How does a small protein grip a greasy helical surface that is bordered by charges? That is the problem posed by this site on the alpha subunit of bacterial D-ornithine 4,5-aminomutase, where leucines, aromatic rings and a methionine lie close to arginines, lysines and acidic side chains.

The target sequence: MTEDRIAKFEERRARLEQLSDEELKGRFWELCNQLVEPMVDLARTHTSPSIERSVLLRMGVDSVTSQGVVNRVLEAGLLGKGAGHVVLKVAGKRGLDIPAAAALILEDKAVLQGLFG

The starting design, a 93-residue minibinder: NPRPRGEGQLSRAEVIIILPRLRFFLRYIQMLKRMEEAAERAGDEERARRLRGIREYMSDILEEAIIAVLLELGDPADMREAEEILRQLRAAN

Predicted complex (target, then binder):
């Protein structure tokens, strides 16, 4: 198992070494995009304030608002649904864009009552 | 006009964006490992397997991203940071 991982690492390195500098930069950003997908999926099903804050940041919610929304989602027992999903649900229900929905959650925790109910 | 590897093909502006992003993904994977271990302690095998699969998938992708960055860094301090992220990623597996 450890030997298989070392061989896999070295094979990957060898392939990357063949790319031009421009191709390597492009590959890096492509890999970053691939990393986002499981983060979004996990946020819908798992509980961690730092992960949930990171998802909100990627959705365009500023740092302070993100922290506050995560705290309110946690207090409401909804962190397991995912803070990003909560914001999207509020946005859809109230006809708001994402930053406005996040601001509403921060201002009025009552918006979270019965959201998934 | 080929440019030698290791002369810092990434600008300072690019490094300032890239290294914190790698550190962020590492922290995320480390949290996945803790959640997996907690699921194992709770006897929730299905949850533990699901978390392991996500952690392993993301670890493979992040490792490739770190290698790609290491091939383009020139500043020894930046290289040391990227290498430390790789070391910690391996420890999370």
């Amino acid at each position: 198992m450890t030997e298989d991982r070392i061989a896999k690492f070295e094979e990957r390195r060898a392939r990357l070494e063949q790319l031009s500098d421009e191709e390597l930069k492009g590959r890096f950003w492509e890999l970053c995009n691939q990393l986002v997908e499981p983060m979004v999926d996990l946020a819908r099903t798992h509980t961690s304030p730092s992960i949930e804050r990171s998802v909100l940041l990627r959705m365009g919610v500023d740092s302070v608002t993100s922290q506050g929304v995560v705290n309110r989602v946690l207090e409401a027992g909804l962190l397991g649904k995912g803070a990003g999903h909560v914001v999207l649900k509020v946005a859809g229900k109230r006809g708001l864009d994402i930053p406005a929905a996040a601001a509403l959650i921060l201002e009025d925790k009552a918006v979270l009552q019965g959201l998934f109910g | 006009n080929p440019r030698p590897r290791g002369e810092g093909q990434l600008s300072r502006a690019e490094v300032i964006i890239i290294l914190p992003r790698l550190r962020f993904f590492l922290r995320y994977i480390q949290m996945l490992k803790r959640m997996e271990e907690a699921a194992e302690r709770a006897g929730d095998e299905e949850r533990a397997r699901r978390l392991r699969g996500i952690r392993e998938y993301m670890s493979d992708i992040l490792e490739e991203a770190i290698i790609a960055v290491l091939l383009e860094l020139g500043d020894p301090a930046d290289m040391r940071e990227a290498e430390e992220i790789l070391r910690q990623l391996r420890a999370a597996n």

All structures and outcomes here come from computation, with nothing measured in the lab.

The binder's first two helices cover the target's hydrophobic stretch from F28 to M39, and its second and third meet target F9. Each new design is compared with the working design, the best one up to that point. Substitutions always refer to the binder.

With F24V and L62P, predicted binding is far weaker, and the starting design stays. Originally, F24 in helix 1 rests on target M39, and L62 in helix 2 on target L35. The variant cannot be placed reliably, so its contacts are unknown. Proline probably disrupts the helix, though valine's shorter reach may also contribute.

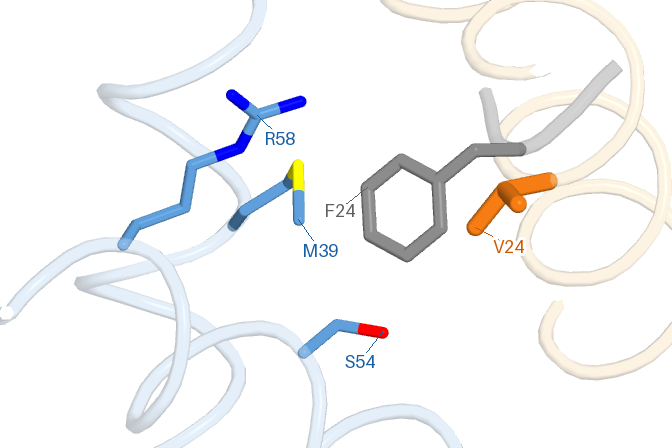
F24V overlaid on the earlier pose near target M39, S54 and R58, with the old side chain gray, the new one orange and target residues blue. Only one of the repeated predictions is pictured each time, with dashes for its possible hydrogen bonds; the text follows the consensus of the predictions, so the two can differ.

R3H with M31T leaves computed binding about level, and neither is kept. In the binder's opening loop, histidine loses arginine's glancing contact with target D21. In helix 1, threonine makes a hydrogen bond to target R58 where methionine had no regular partner, but the exchange brings no net gain.

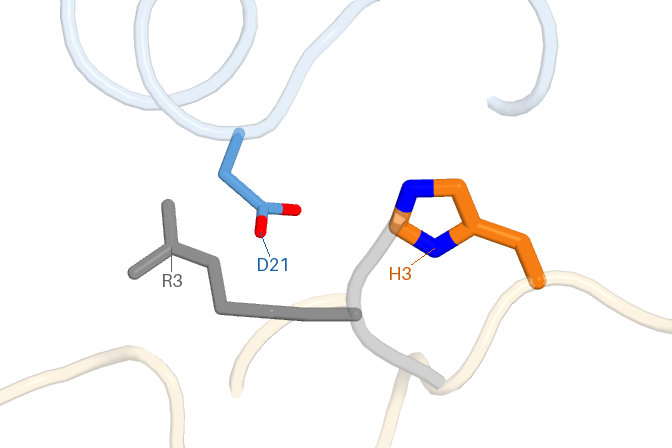
R3H beside target D21, with the old binder overlaid on the new pose.

The calculation is indifferent to R5E plus L10I, so the working design stands. Binder R5 gives up a salt bridge to target D21 and a hydrogen bond to the backbone of target L19, while isoleucine only grazes target K25, against which leucine sat. The bridge from binder D60 to target K8 also goes. These polar links appear to be dispensable.

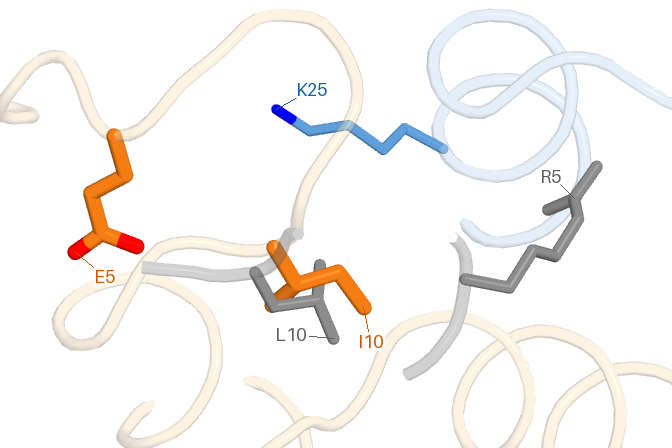
R5E and L10I with target K25, the old binder superimposed on the new pose.

E72L is predicted to strengthen binding and enters the working design. The glutamate in helix 2 lay against target D21 and L24, putting two negative charges close together. Leucine keeps both neighbors and also reaches target K25. It likely helps by removing the repulsion and giving target L24 a nonpolar partner, even though binder R21 slips off target C32 and binder D60 loses its salt bridge.

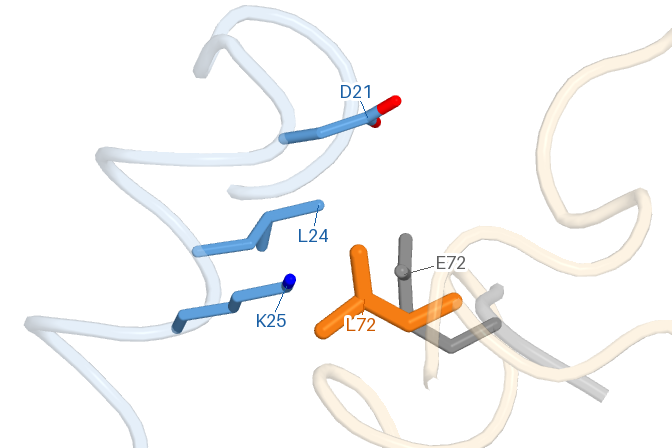
E72L among target D21, L24 and K25.

With R47D and R90H, computed binding goes up, and both are carried forward. In helix 2, aspartate touches and hydrogen-bonds to target H46, where arginine had no lasting contact. In helix 3, histidine settles against target F9, which arginine only brushed. Binder D60 also regains its bridge to target K8. Either substitution could account for the gain.

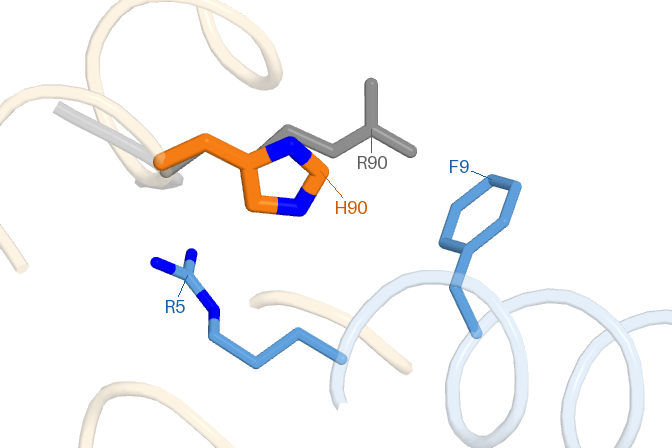
R90H near target R5 and F9.

R50Y and I67L, both in helix 2, make little difference to predicted binding and are set aside. Tyrosine preserves arginine's hydrogen bond to target T45 and adds contact with target H46. Leucine holds on to target F9, R12 and L16 but loses R13. A gain may offset a loss, or both may be neutral.

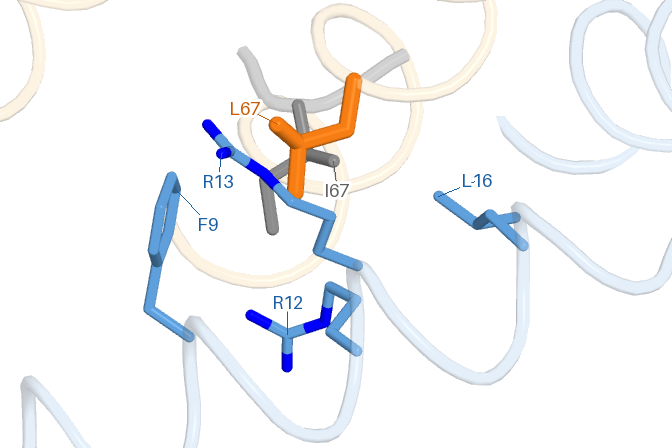
I67L with target F9, R12, R13 and L16.

L71F is neither favored nor disfavored by the calculation, and leucine stays. From helix 2, the ring meets the same target residues, L16, E17 and L24, plus R13. There seems to be room for a larger hydrophobic group here, but no reward for it.

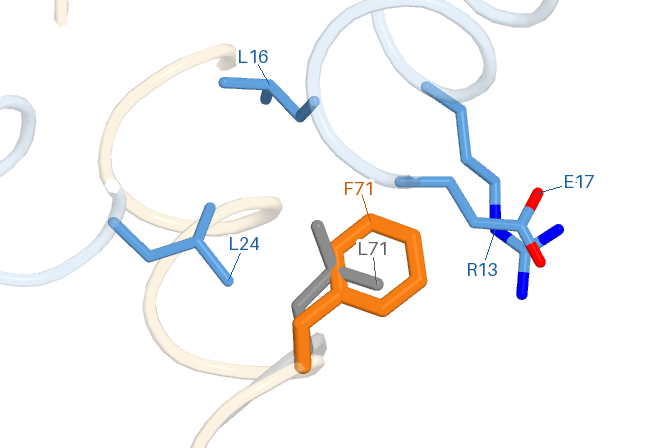
L71F with target R13, L16, E17 and L24.

A65I is predicted to weaken binding and is dropped. Alanine in helix 2 nestles against target F28 and L31, and isoleucine extends to C32 and L35 as well. Although some contacts form elsewhere, binder I18, L22 and I61 lose touch with target W29, F28 and Q34, respectively. The extra bulk plausibly wedges neighboring side chains away from the target.

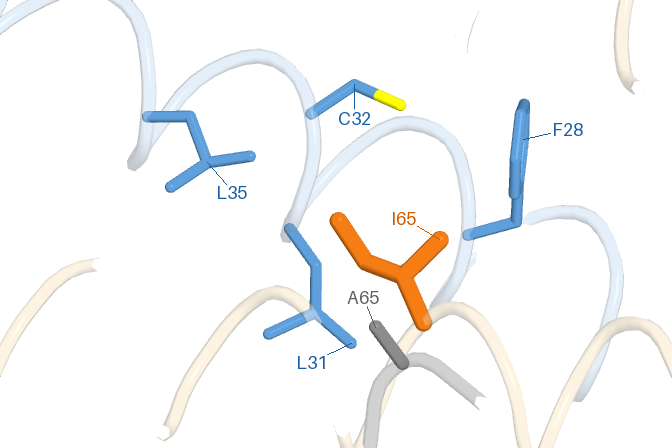
A65I facing target F28, L31, C32 and L35.

Computed binding holds steady with M31N, which is not retained. Neither side chain at this helix 1 position engages the target consistently, which probably explains the indifference.

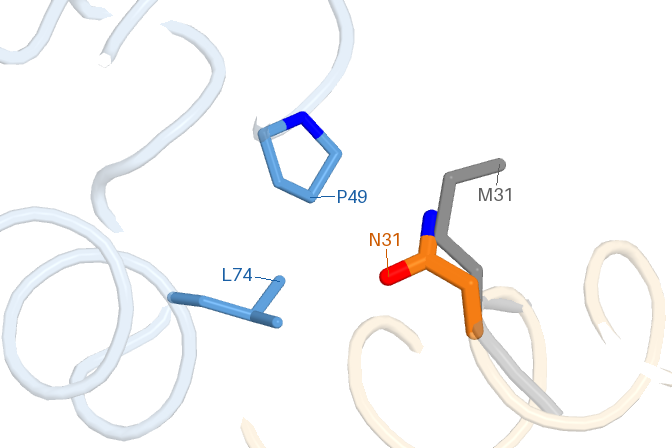
M31N with target P49 and L74, the old binder placed on the new pose.

D60Y together with E64Y is disfavored by the calculation, so helix 2 keeps both acids. Binder D60 had paired with target K8, and binder E64 with target R12 and R27. Both tyrosines lean on target R12, and Y64 also keeps contact with target L16 and L31 and hydrogen-bonds to R15. Binder I67, meanwhile, loses target R12. Neutral rings seem a poor replacement for salt bridges on this basic patch.

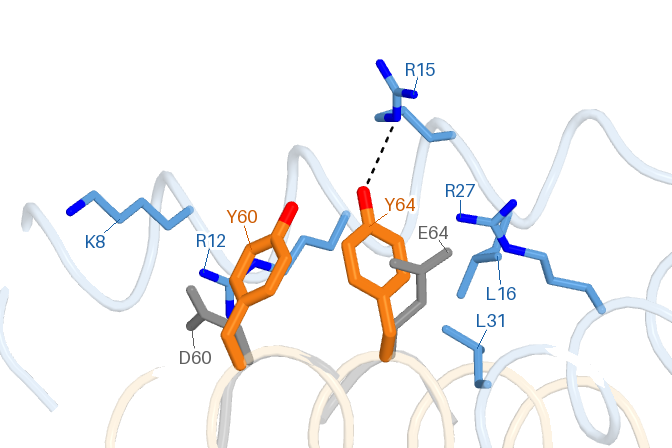
E64Y and D60Y amid target K8, R12, R15, L16, R27 and L31.

Pairing R50Y with H90D gives much the same predicted binding, and the working design is unchanged. This time tyrosine trades the hydrogen bond to target T45 for contact with L42 and H46. Aspartate leaves target F9 and forms a salt bridge with target R5, suggesting that position 90 has more than one way to meet the target.

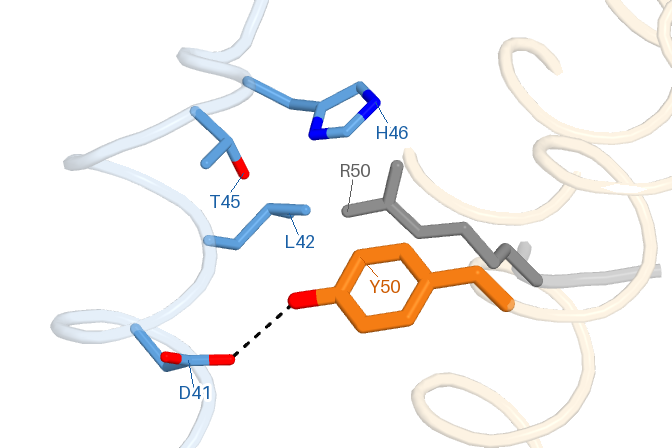
R50Y alongside target D41, L42, T45 and H46.

After E14D and N93L, computed binding is essentially where it was, so neither is adopted. The shorter acid in helix 1 loses its salt bridge to target K25, while the terminal leucine lies against target R5, which asparagine hardly reached. The two effects may cancel, or each may be small.

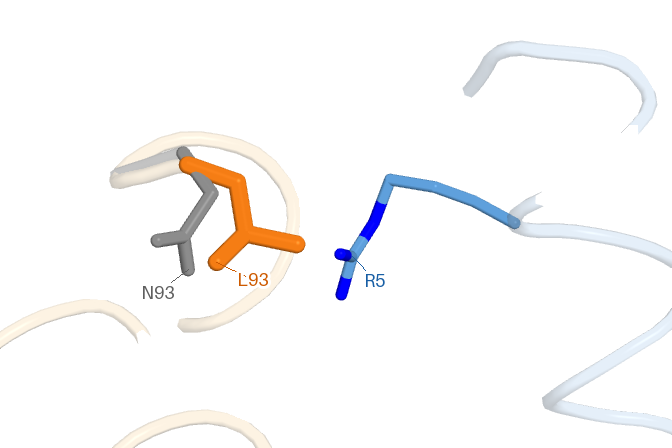
N93L next to target R5, with the old binder overlaid on the new pose.

Q9A with R21I is favored by the calculation, and both join the working design. In the loop, alanine keeps glutamine's contact with target D21 and the backbone hydrogen bond to target K25. In helix 1, isoleucine stays on target W29 and adds I98, a nonpolar pairing that may suit it better than arginine. Elsewhere, binder R5 bonds to the target backbone at E17 and L19 and binder F25 reaches target V36, while binder I18 and I61 lose target W29 and Q34. Neither substitution can be credited alone.

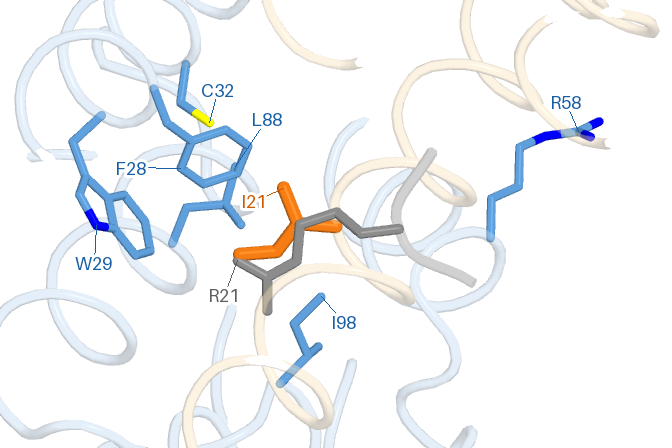
R21I with target F28, W29, C32, R58, L88 and I98.

L22K and E64D send computed binding down and are discarded. Leucine in helix 1 had covered target F28, whereas lysine finds no stable partner. Aspartate, one carbon shorter than glutamate, still pairs with target R12 and touches L31, but misses target R27 and L16. A charge at a hydrophobic spot and an acid with less reach are both plausible causes.

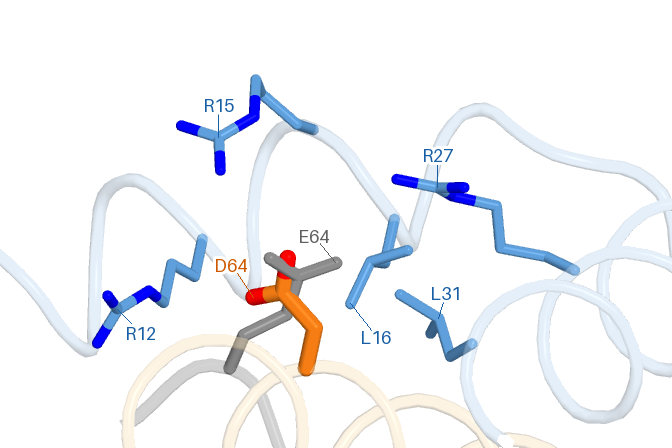
E64D with target R12, R15, L16, R27 and L31.

For I21M plus F24M, predicted binding is weaker, and helix 1 is left as it was. Binder M21 keeps target W29 but exchanges I98 for F28 and C32. Binder M24 only skims target M39, where the ring had rested, and binder R5 loses its bonds to the target backbone. Flexible methionines may fit these surfaces less well than the stiffer side chains they replace, though their effects cannot be separated.

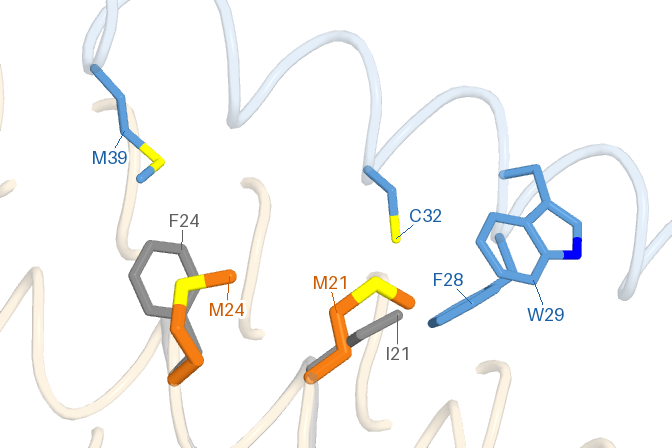
I21M and F24M with target F28, W29, C32 and M39, the old binder superimposed on the new pose.

I16D and R27G leave predicted binding roughly unchanged and are not taken up. Neither helix 1 position has a persistent target contact before or after, and the contacts that shift elsewhere have no evident net effect.

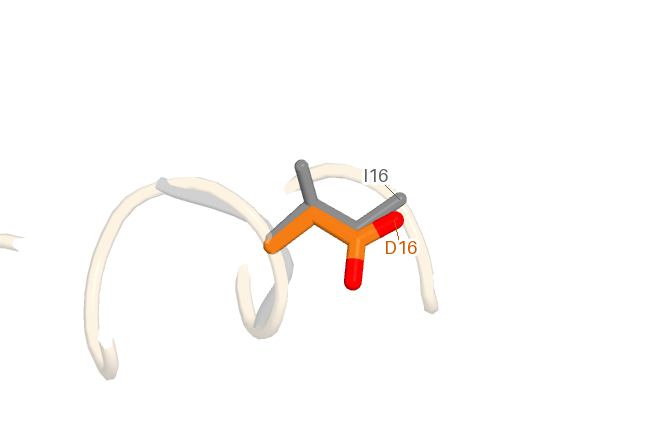
I16D with the old binder placed on the new pose and no target residue near enough to draw.

The best design of the series carries Q9A, R21I, R47D, E72L and R90H. Its interface is modelled with confidence, and its predicted binding is far stronger than that of the start.

Its sequence: NPRPRGEGALSRAEVIIILPILRFFLRYIQMLKRMEEAAERAGDEEDARRLRGIREYMSDILEEAIIAVLLLLGDPADMREAEEILRQLHAAN

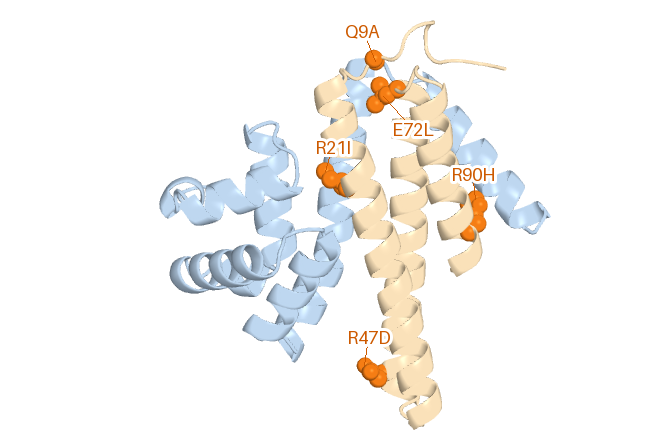
The whole final complex, with the target pale blue, the binder pale orange and side chains that differ from the start as orange spheres.

The predictions favor a continuous hydrophobic face on the binder. In helix 1, I18, I21 and L22 cover target F28, W29 and I98, while the rings of F24, F25 and Y28 gather around target M39. In helix 2, M58, I61 and L62 meet target L35, I67 and L71 flank target L16, and a small alanine suits position 65. Near the charges, the calculation prefers a nonpolar leucine at 72 beside target D21, and acids facing the basic patch, notably a glutamate at 64 that reaches both target R12 and R27. Binder D47 and H90 are favored as a pair, although their contacts do not persist in the final model.

The same predictions argue against an acid at binder position 72 and bulk at 65. With less certainty, because the substitutions came in pairs, they also discourage proline within helix 2, a charge at 22, methionine at 21, and giving up the ring at 24 or the acids at 60 and 64.